# A nanobody against a phage helix-turn-helix regulator

A lone tryptophan sits near the C-terminus of our target, a helix-turn-helix XRE transcriptional regulator from Caudoviricetes. It marks one side of the site addressed by a 118-residue nanobody. Every structure and binding outcome here is inferred by computation, and none is measured.

Target: MRYESNGLNVRVRRMMQATGITQMDLAERAGMTQGGIGHIVTGRTKMVGAEVIFKLADALECDAKWLATGEE

Starting nanobody: QVQLQESGGGLVQAGGSLRLSCAASGSTDSISITGWYRQAPGKEREFVAAITWRGTKNYADSVKGRFTISRDNAKNTVYLQMNSLKPEDTAVYYCAVNLDRRPIDQYWGQGTQVTVSS

Here is the predicted structure of the unmutated complex.
Amino acid sequence: MRYESNGLNVRVRRMMQATGITQMDLAERAGMTQGGIGHIVTGRTKMVGAEVIFKLADALECDAKWLATGEE
Amino acid sequence: QVQLQESGGGLVQAGGSLRLSCAASGSTDSISITGWYRQAPGKEREFVAAITWRGTKNYADSVKGRFTISRDNAKNTVYLQMNSLKPEDTAVYYCAVNLDRRPIDQYWGQGTQVTVSS
Repeated sequence: MRYESNGLNVRVRRMMQATGITQMDLAERAGMTQGGIGHIVTGRTKMVGAEVIFKLADALECDAKWLATGEE
Repeated sequence: QVQLQESGGGLVQAGGSLRLSCAASGSTDSISITGWYRQAPGKEREFVAAITWRGTKNYADSVKGRFTISRDNAKNTVYLQMNSLKPEDTAVYYCAVNLDRRPIDQYWGQGTQVTVSS
């Protein structure tokens, strides 16, 4: 399953700011490359898979549904 | 509604130590992240340290090895132990909390002044 990344970059950045996690730390914790994280954070990545959402949410310690969709 | 009160600031000589406290009251059950931030005159507020509900601790590079964040859940209080203080650490220190594992709603304390003299 894939999700449009509208607003994902904003939500990821906000979680990084709130937790203090860096892009390098996020990449390591999520099992992703720094380049992959960079593309998500900047909004270059237009579509993400559900696996990516769950990895990011776990590493950021946030709600996966909110991260994926912005819905509360 | 969450209310935060910082304490423990003051004047200290370089190389000294201070322990800041951030006591939370009100609807504290949903606090997911507690962070410390600081703002020096004429500068933007910057991240210092945070502790998450899982107990993960993160620090700004400028304070790693000198500052330690910790939490006492029984007292709803988060601490920032500041060692080896430098004049560059002089700022108003604020605590802030996020609720429900989301950064949408953030609650801030009033701040406590830390002044490090040479």

Numbering runs sequentially along each chain and follows no antibody scheme. Initially, the binder's CDR3 lies against that tryptophan, W66, and nearby R14, M15, C62 and E72. CDR2 reaches the target's D58 and E61, while binder residues I33, F47, A50 and N58 gather around the target's T19.

Each trial mutates the parent sequence, meaning the best design so far. Mutations carry forward only if they improve on it.

## The A18–T19 helix end and the CDR3 loop

Q: Compared with the parent sequence, does I33->L with P103->G improve binding?

A: Yes, predicted binding improves. In CDR1, L33 keeps isoleucine's contacts with the target's A18 and T19. In CDR3, glycine only grazes R14, M15 and W66, where proline sat snugly. The binder's Y37 now touches A18 and hydrogen-bonds to its backbone, and R101 reaches the target's D63, though N58 leaves G20. A more flexible loop may help the binder settle, but this trial cannot divide the credit. Both mutations enter the parent sequence.

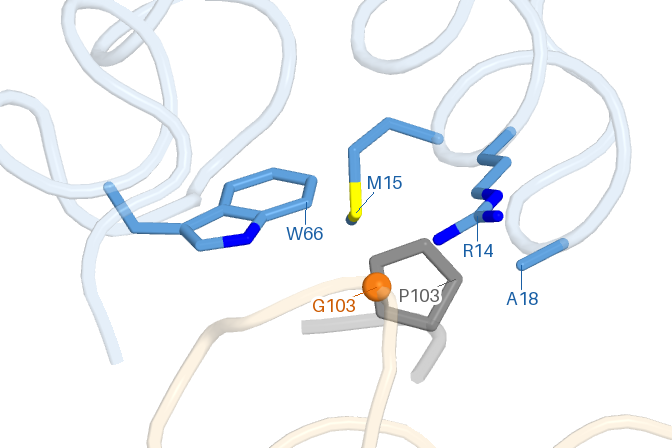
P103->G near the target's R14, M15, A18 and W66, with the old side chain gray, the new one orange and target residues blue. Dashes in these pictures mark polar contacts in a single prediction; the text counts only contacts that most of the models share.

Q: Does G103->P with I104->L reduce affinity?

A: Yes, it reduces predicted affinity. Proline regains R14, M15 and W66, but L104 merely brushes W66, whereas isoleucine rested against both W66 and E72. The binder also loses Y37's packing with A18 and W53's hydrogen bond to the E61 backbone. Restoring the proline's contacts is evidently not enough.

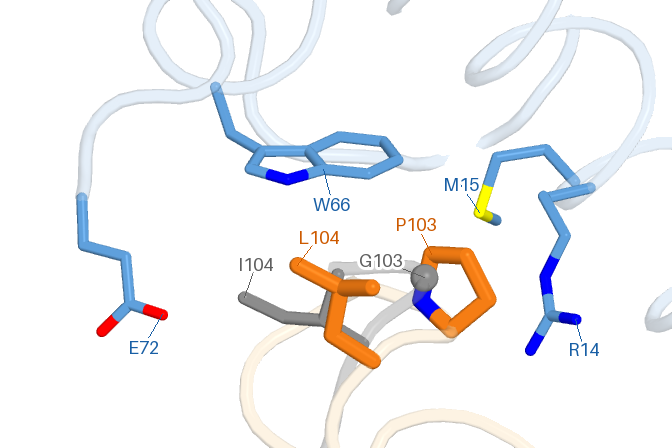
G103->P and I104->L beside the target's R14, M15, W66 and E72.

Q: Is the variant with D100->A and R101->H likely to gain or lose affinity?

A: It is likely to lose affinity. CDR3 position 100 hardly meets the target's D63 with either side chain. H101 keeps arginine's contacts with C62 and D63 but drops the hydrogen bond to the C62 backbone, perhaps for lack of reach. The binder's W53 also loses its bond to E61.

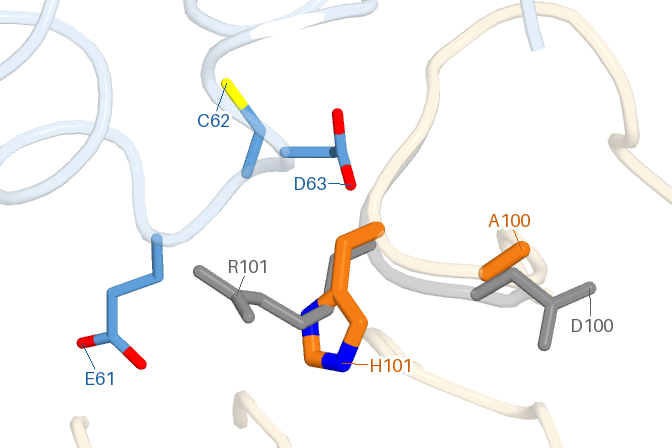
D100->A and R101->H near the target's E61, C62 and D63.

Q: Does L33->G leave the target bound more firmly?

A: No, less firmly, by prediction. Glycine has no side chain to cover A18 and T19. The binder's Y37 lets go of A18 and F47 of T19, and new contacts from T52 and N58 do not compensate. Leucine probably supports this whole patch.

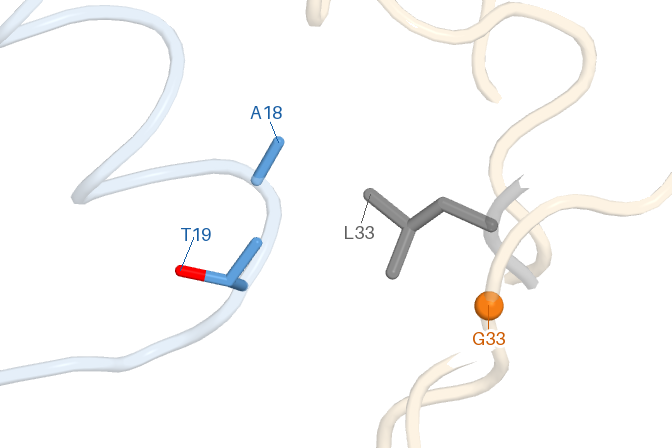
L33->G opposite the target's A18 and T19.

## CDR2, between T19 and E61

Q: Is A50->Y affinity-enhancing, affinity-reducing or neutral?

A: Strongly affinity-reducing, in the model. The CDR2 alanine touches only the target's T19, while tyrosine adds I21 and a hydrogen bond to R29. However, the binder's L33 loses A18 and T19, and W53 loses its E61 bond. The ring seems to make its contacts by displacing its neighbors.

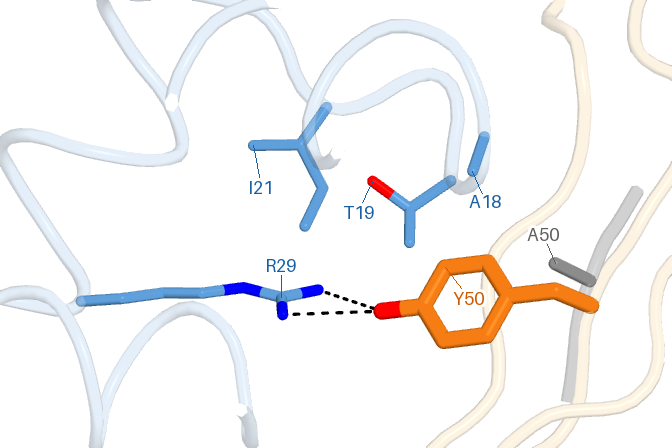
A50->Y among the target's A18, T19, I21 and R29.

Q: Is T52->R an upgrade?

A: No, it is a large predicted downgrade. The CDR2 threonine hydrogen-bonds to the target's E61. Arginine forms a salt bridge there and reaches T19, but brings positive charge close to the target's R29. The binder's R54 loses its salt bridge with D58, W53 its E61 bond and A50 its T19 contact. Repulsion and disruption plausibly outweigh the new ion pair.

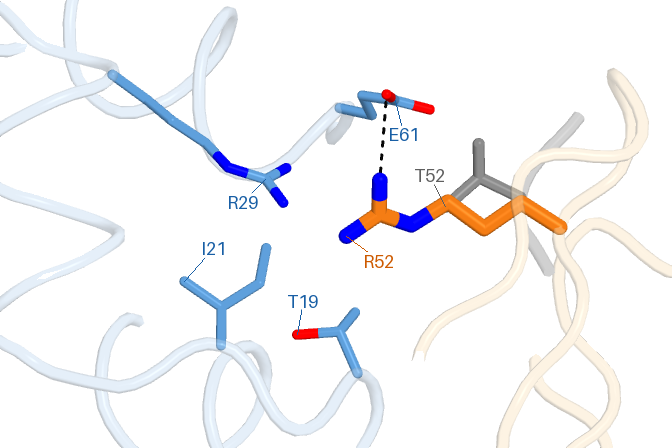
T52->R with the target's T19, I21, R29 and E61.

Q: Does T52->H with R102->Y bind better than the parent sequence?

A: No, predicted binding declines sharply. In the parent sequence, T52 bonds to E61 and CDR3's R102 lies along W66 and E72. The variant cannot be placed reliably on the target, so its contacts are unknown and offer no explanation.

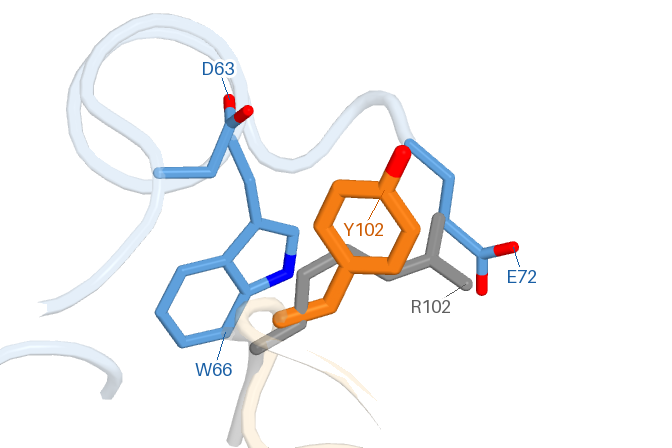
R102->Y with the target's D63, W66 and E72.

Q: Does T52->R with R102->V lower affinity?

A: Yes, modelled affinity falls, though less than with T52->R alone. R52 again pairs with E61 close to R29, and the binder's R54 again loses its D58 salt bridge. V102 preserves the contacts with W66 and E72, while the binder's D100 approaches the like-charged E72. The recurring trouble points to R52.

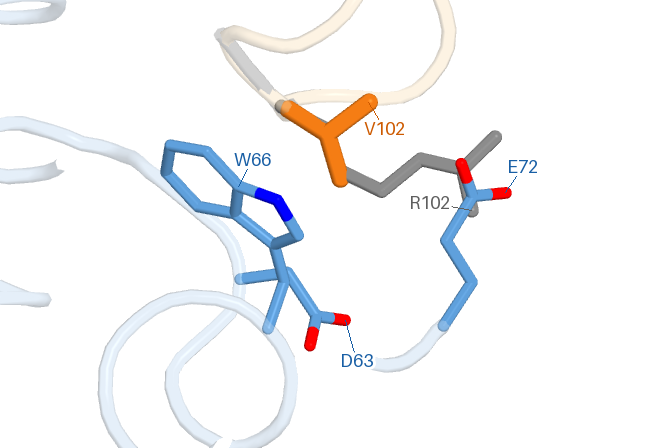
R102->V beside the target's D63, W66 and E72.

Q: Should we expect T52->M to gain or lose affinity?

A: Expect a gain. Methionine gives up threonine's hydrogen bond but nestles against the target's T19, I21, L60 and E61. The binder's W53 trades its bond to the E61 backbone for one from its own backbone to E61. R54's backbone also bonds to E61, and N58 bonds to the G20 backbone. A flexible, uncharged chain appears to fill this largely nonpolar spot without antagonizing R29. M52 joins the parent sequence.

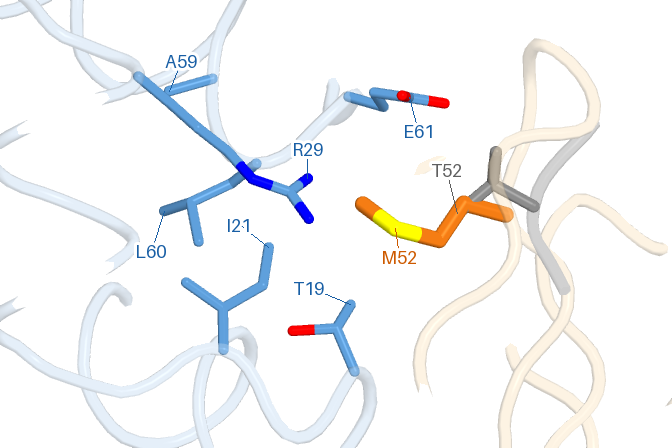
T52->M amid the target's T19, I21, R29, A59, L60 and E61.

## CDR3, from C62 to E72

Q: Does R101->K with I104->T hold the target more firmly?

A: No, the predicted hold is much weaker. Lysine still touches C62 but loses arginine's hydrogen bond there and its links to D63, so charge alone seems insufficient. The smaller, polar T104 leaves W66 for R14. Despite new contacts from the binder's K57 and N58, packing by Y37, A50 and M52 suffers. Either mutation could be responsible.

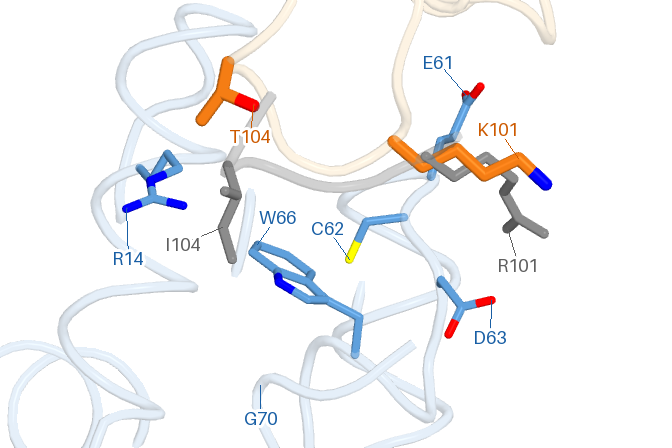
R101->K and I104->T near the target's R14, E61, C62, D63, W66 and G70.

Q: How would you classify R102->Y with Q106->Y: enhancing, reducing or neutral?

A: It is computed to reduce affinity greatly. Y102 adds D63 to arginine's contacts with W66 and E72, and CDR3's Y106 leans on A18, which glutamine only skimmed. Meanwhile the binder's Y37 loses packing with A18, R101 loses packing with D63, and N58 loses its G20 bond. The rings may be crowding out better interactions.

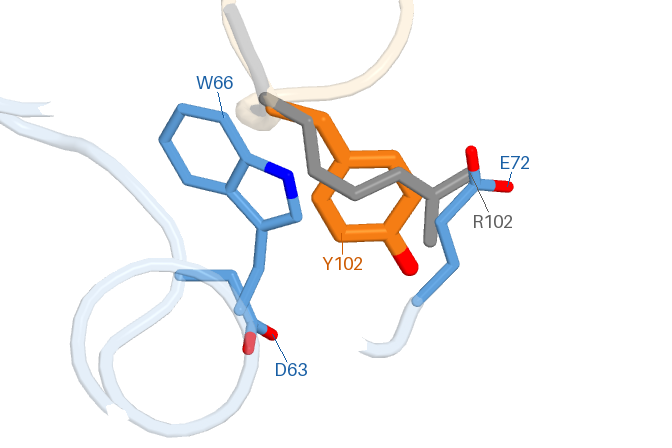
R102->Y against the target's D63, W66 and E72.

Q: Is R102->K with G103->K an upgrade?

A: No, a predicted downgrade. K102 touches D63 and E72 and swaps packing against W66 for a hydrogen bond from its backbone. K103 forms a salt bridge with E72, which glycine could not, and the binder's I104 gains R14 and M15. Yet Y37, R101 and N58 suffer the same losses as in the previous trial. An exposed salt bridge may be worth little against these, since water competes for both charges.

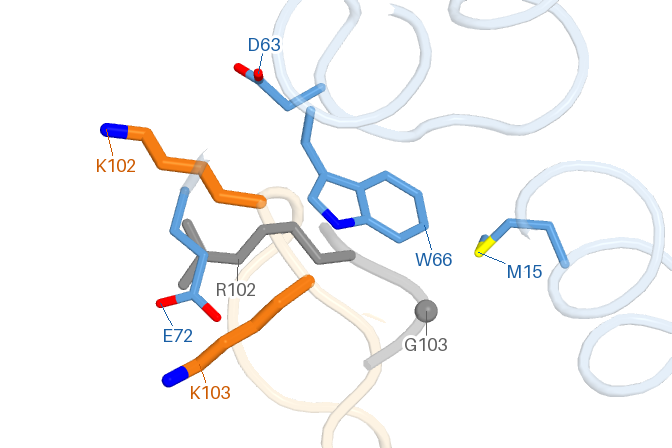
R102->K and G103->K near the target's M15, D63, W66 and E72.

## Around A18, E61 and W66

Q: Does L33->V with N98->S improve on the parent sequence?

A: No, computed binding declines. The shorter valine keeps T19 but no longer reaches A18, and CDR3 position 98 stays peripheral to A18 as serine. The binder's Y37 gains a bond to the Q17 backbone but loses its A18 packing, and N58 loses its G20 bond. Thinner coverage of A18 is a plausible cause.

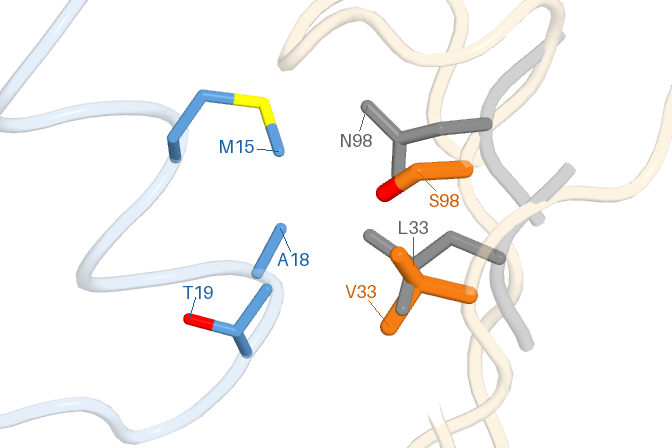
L33->V and N98->S by the target's M15, A18 and T19.

Q: Does W53->L with R101->K reduce affinity?

A: Yes, by a wide predicted margin. In CDR2, L53 loses the backbone hydrogen bond to E61 and scarcely meets it. K101 again retains only its packing with C62. The binder's L33, Y37 and A50 also lose packing around A18 and T19. Both K101 variants fare badly, which casts suspicion on lysine without isolating it.

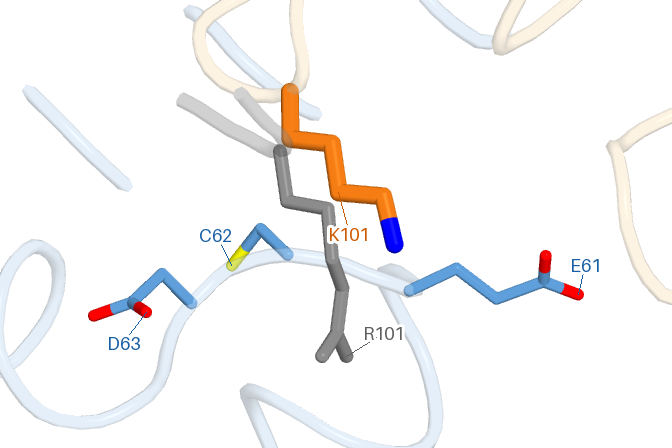
R101->K beside the target's E61, C62 and D63.

Q: Is I104->M likely to gain or lose affinity?

A: Likely neither; affinity probably holds. Isoleucine rests against W66, while methionine only brushes W66 and R14, with no other contacts changing. Close packing here may therefore be dispensable. The parent sequence keeps I104.

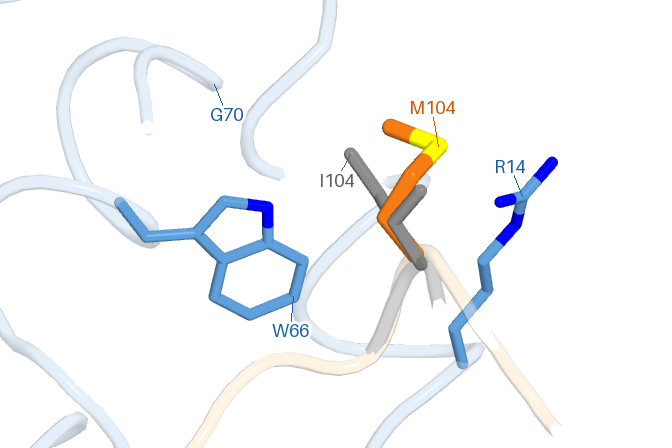
I104->M near the target's R14, W66 and G70.

Q: Does L33->I leave the target bound more firmly?

A: No, the model has it bound less firmly. Isoleucine keeps A18 and T19 and adds M15, while the binder's Y37 gains a Q17 backbone bond and I104 reaches R14. As with valine, though, Y37 loses its A18 packing and N58 its G20 bond. Branching close to the backbone may shift these neighbors, and this reversal supports leucine's share in the first trial's gain.

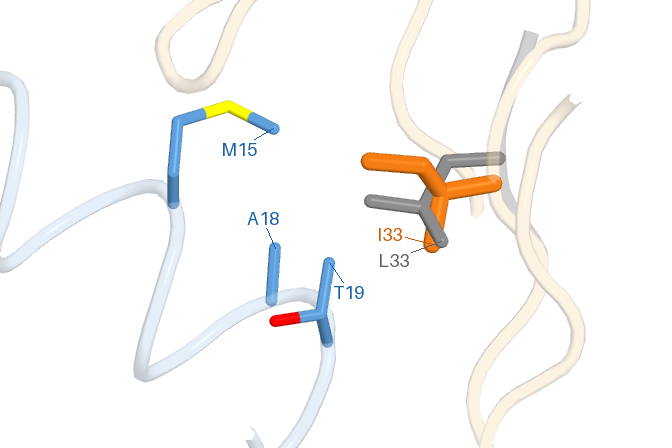
L33->I against the target's M15, A18 and T19.

## What this target wants

The best design carries I33->L, T52->M and P103->G. It is predicted to bind far better than the starting nanobody, with a confidently modelled interface.

Final nanobody: QVQLQESGGGLVQAGGSLRLSCAASGSTDSISLTGWYRQAPGKEREFVAAIMWRGTKNYADSVKGRFTISRDNAKNTVYLQMNSLKPEDTAVYYCAVNLDRRGIDQYWGQGTQVTVSS

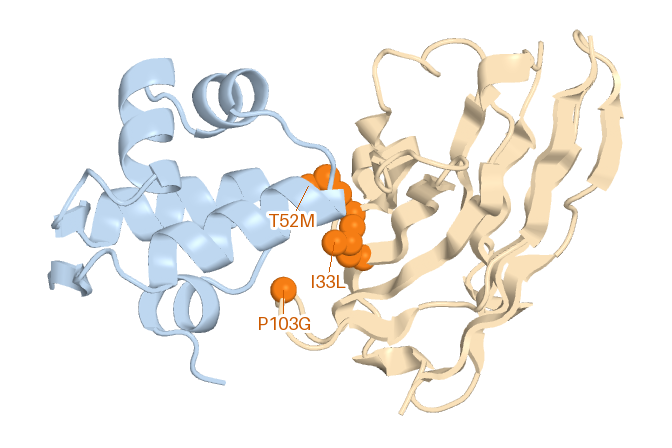
The final complex, with the target pale blue, the binder pale orange and side chains that differ from the start as orange spheres.

Around the target's A18 and T19, the predictions favor leucine at binder position 33 and a small residue at 50, flanked by Y37, F47 and N58. At 52 they favor a flexible nonpolar chain reaching I21 and L60, while the binder's W53, R54 and T56 hydrogen-bond to E61 and R54 pairs with D58.

In CDR3, they favor arginine at 101 against C62 and D63, and glycine at 103, although neither is tested alone. R102 and I104 cover the target's W66, with methionine tolerated at 104.

The predictions argue against positive charge at 52 near the target's R29, a bulky ring at 50, and a shortened or beta-branched side chain at 33. Above all, they discourage new contacts that come at the expense of the existing fit around A18, T19 and E61.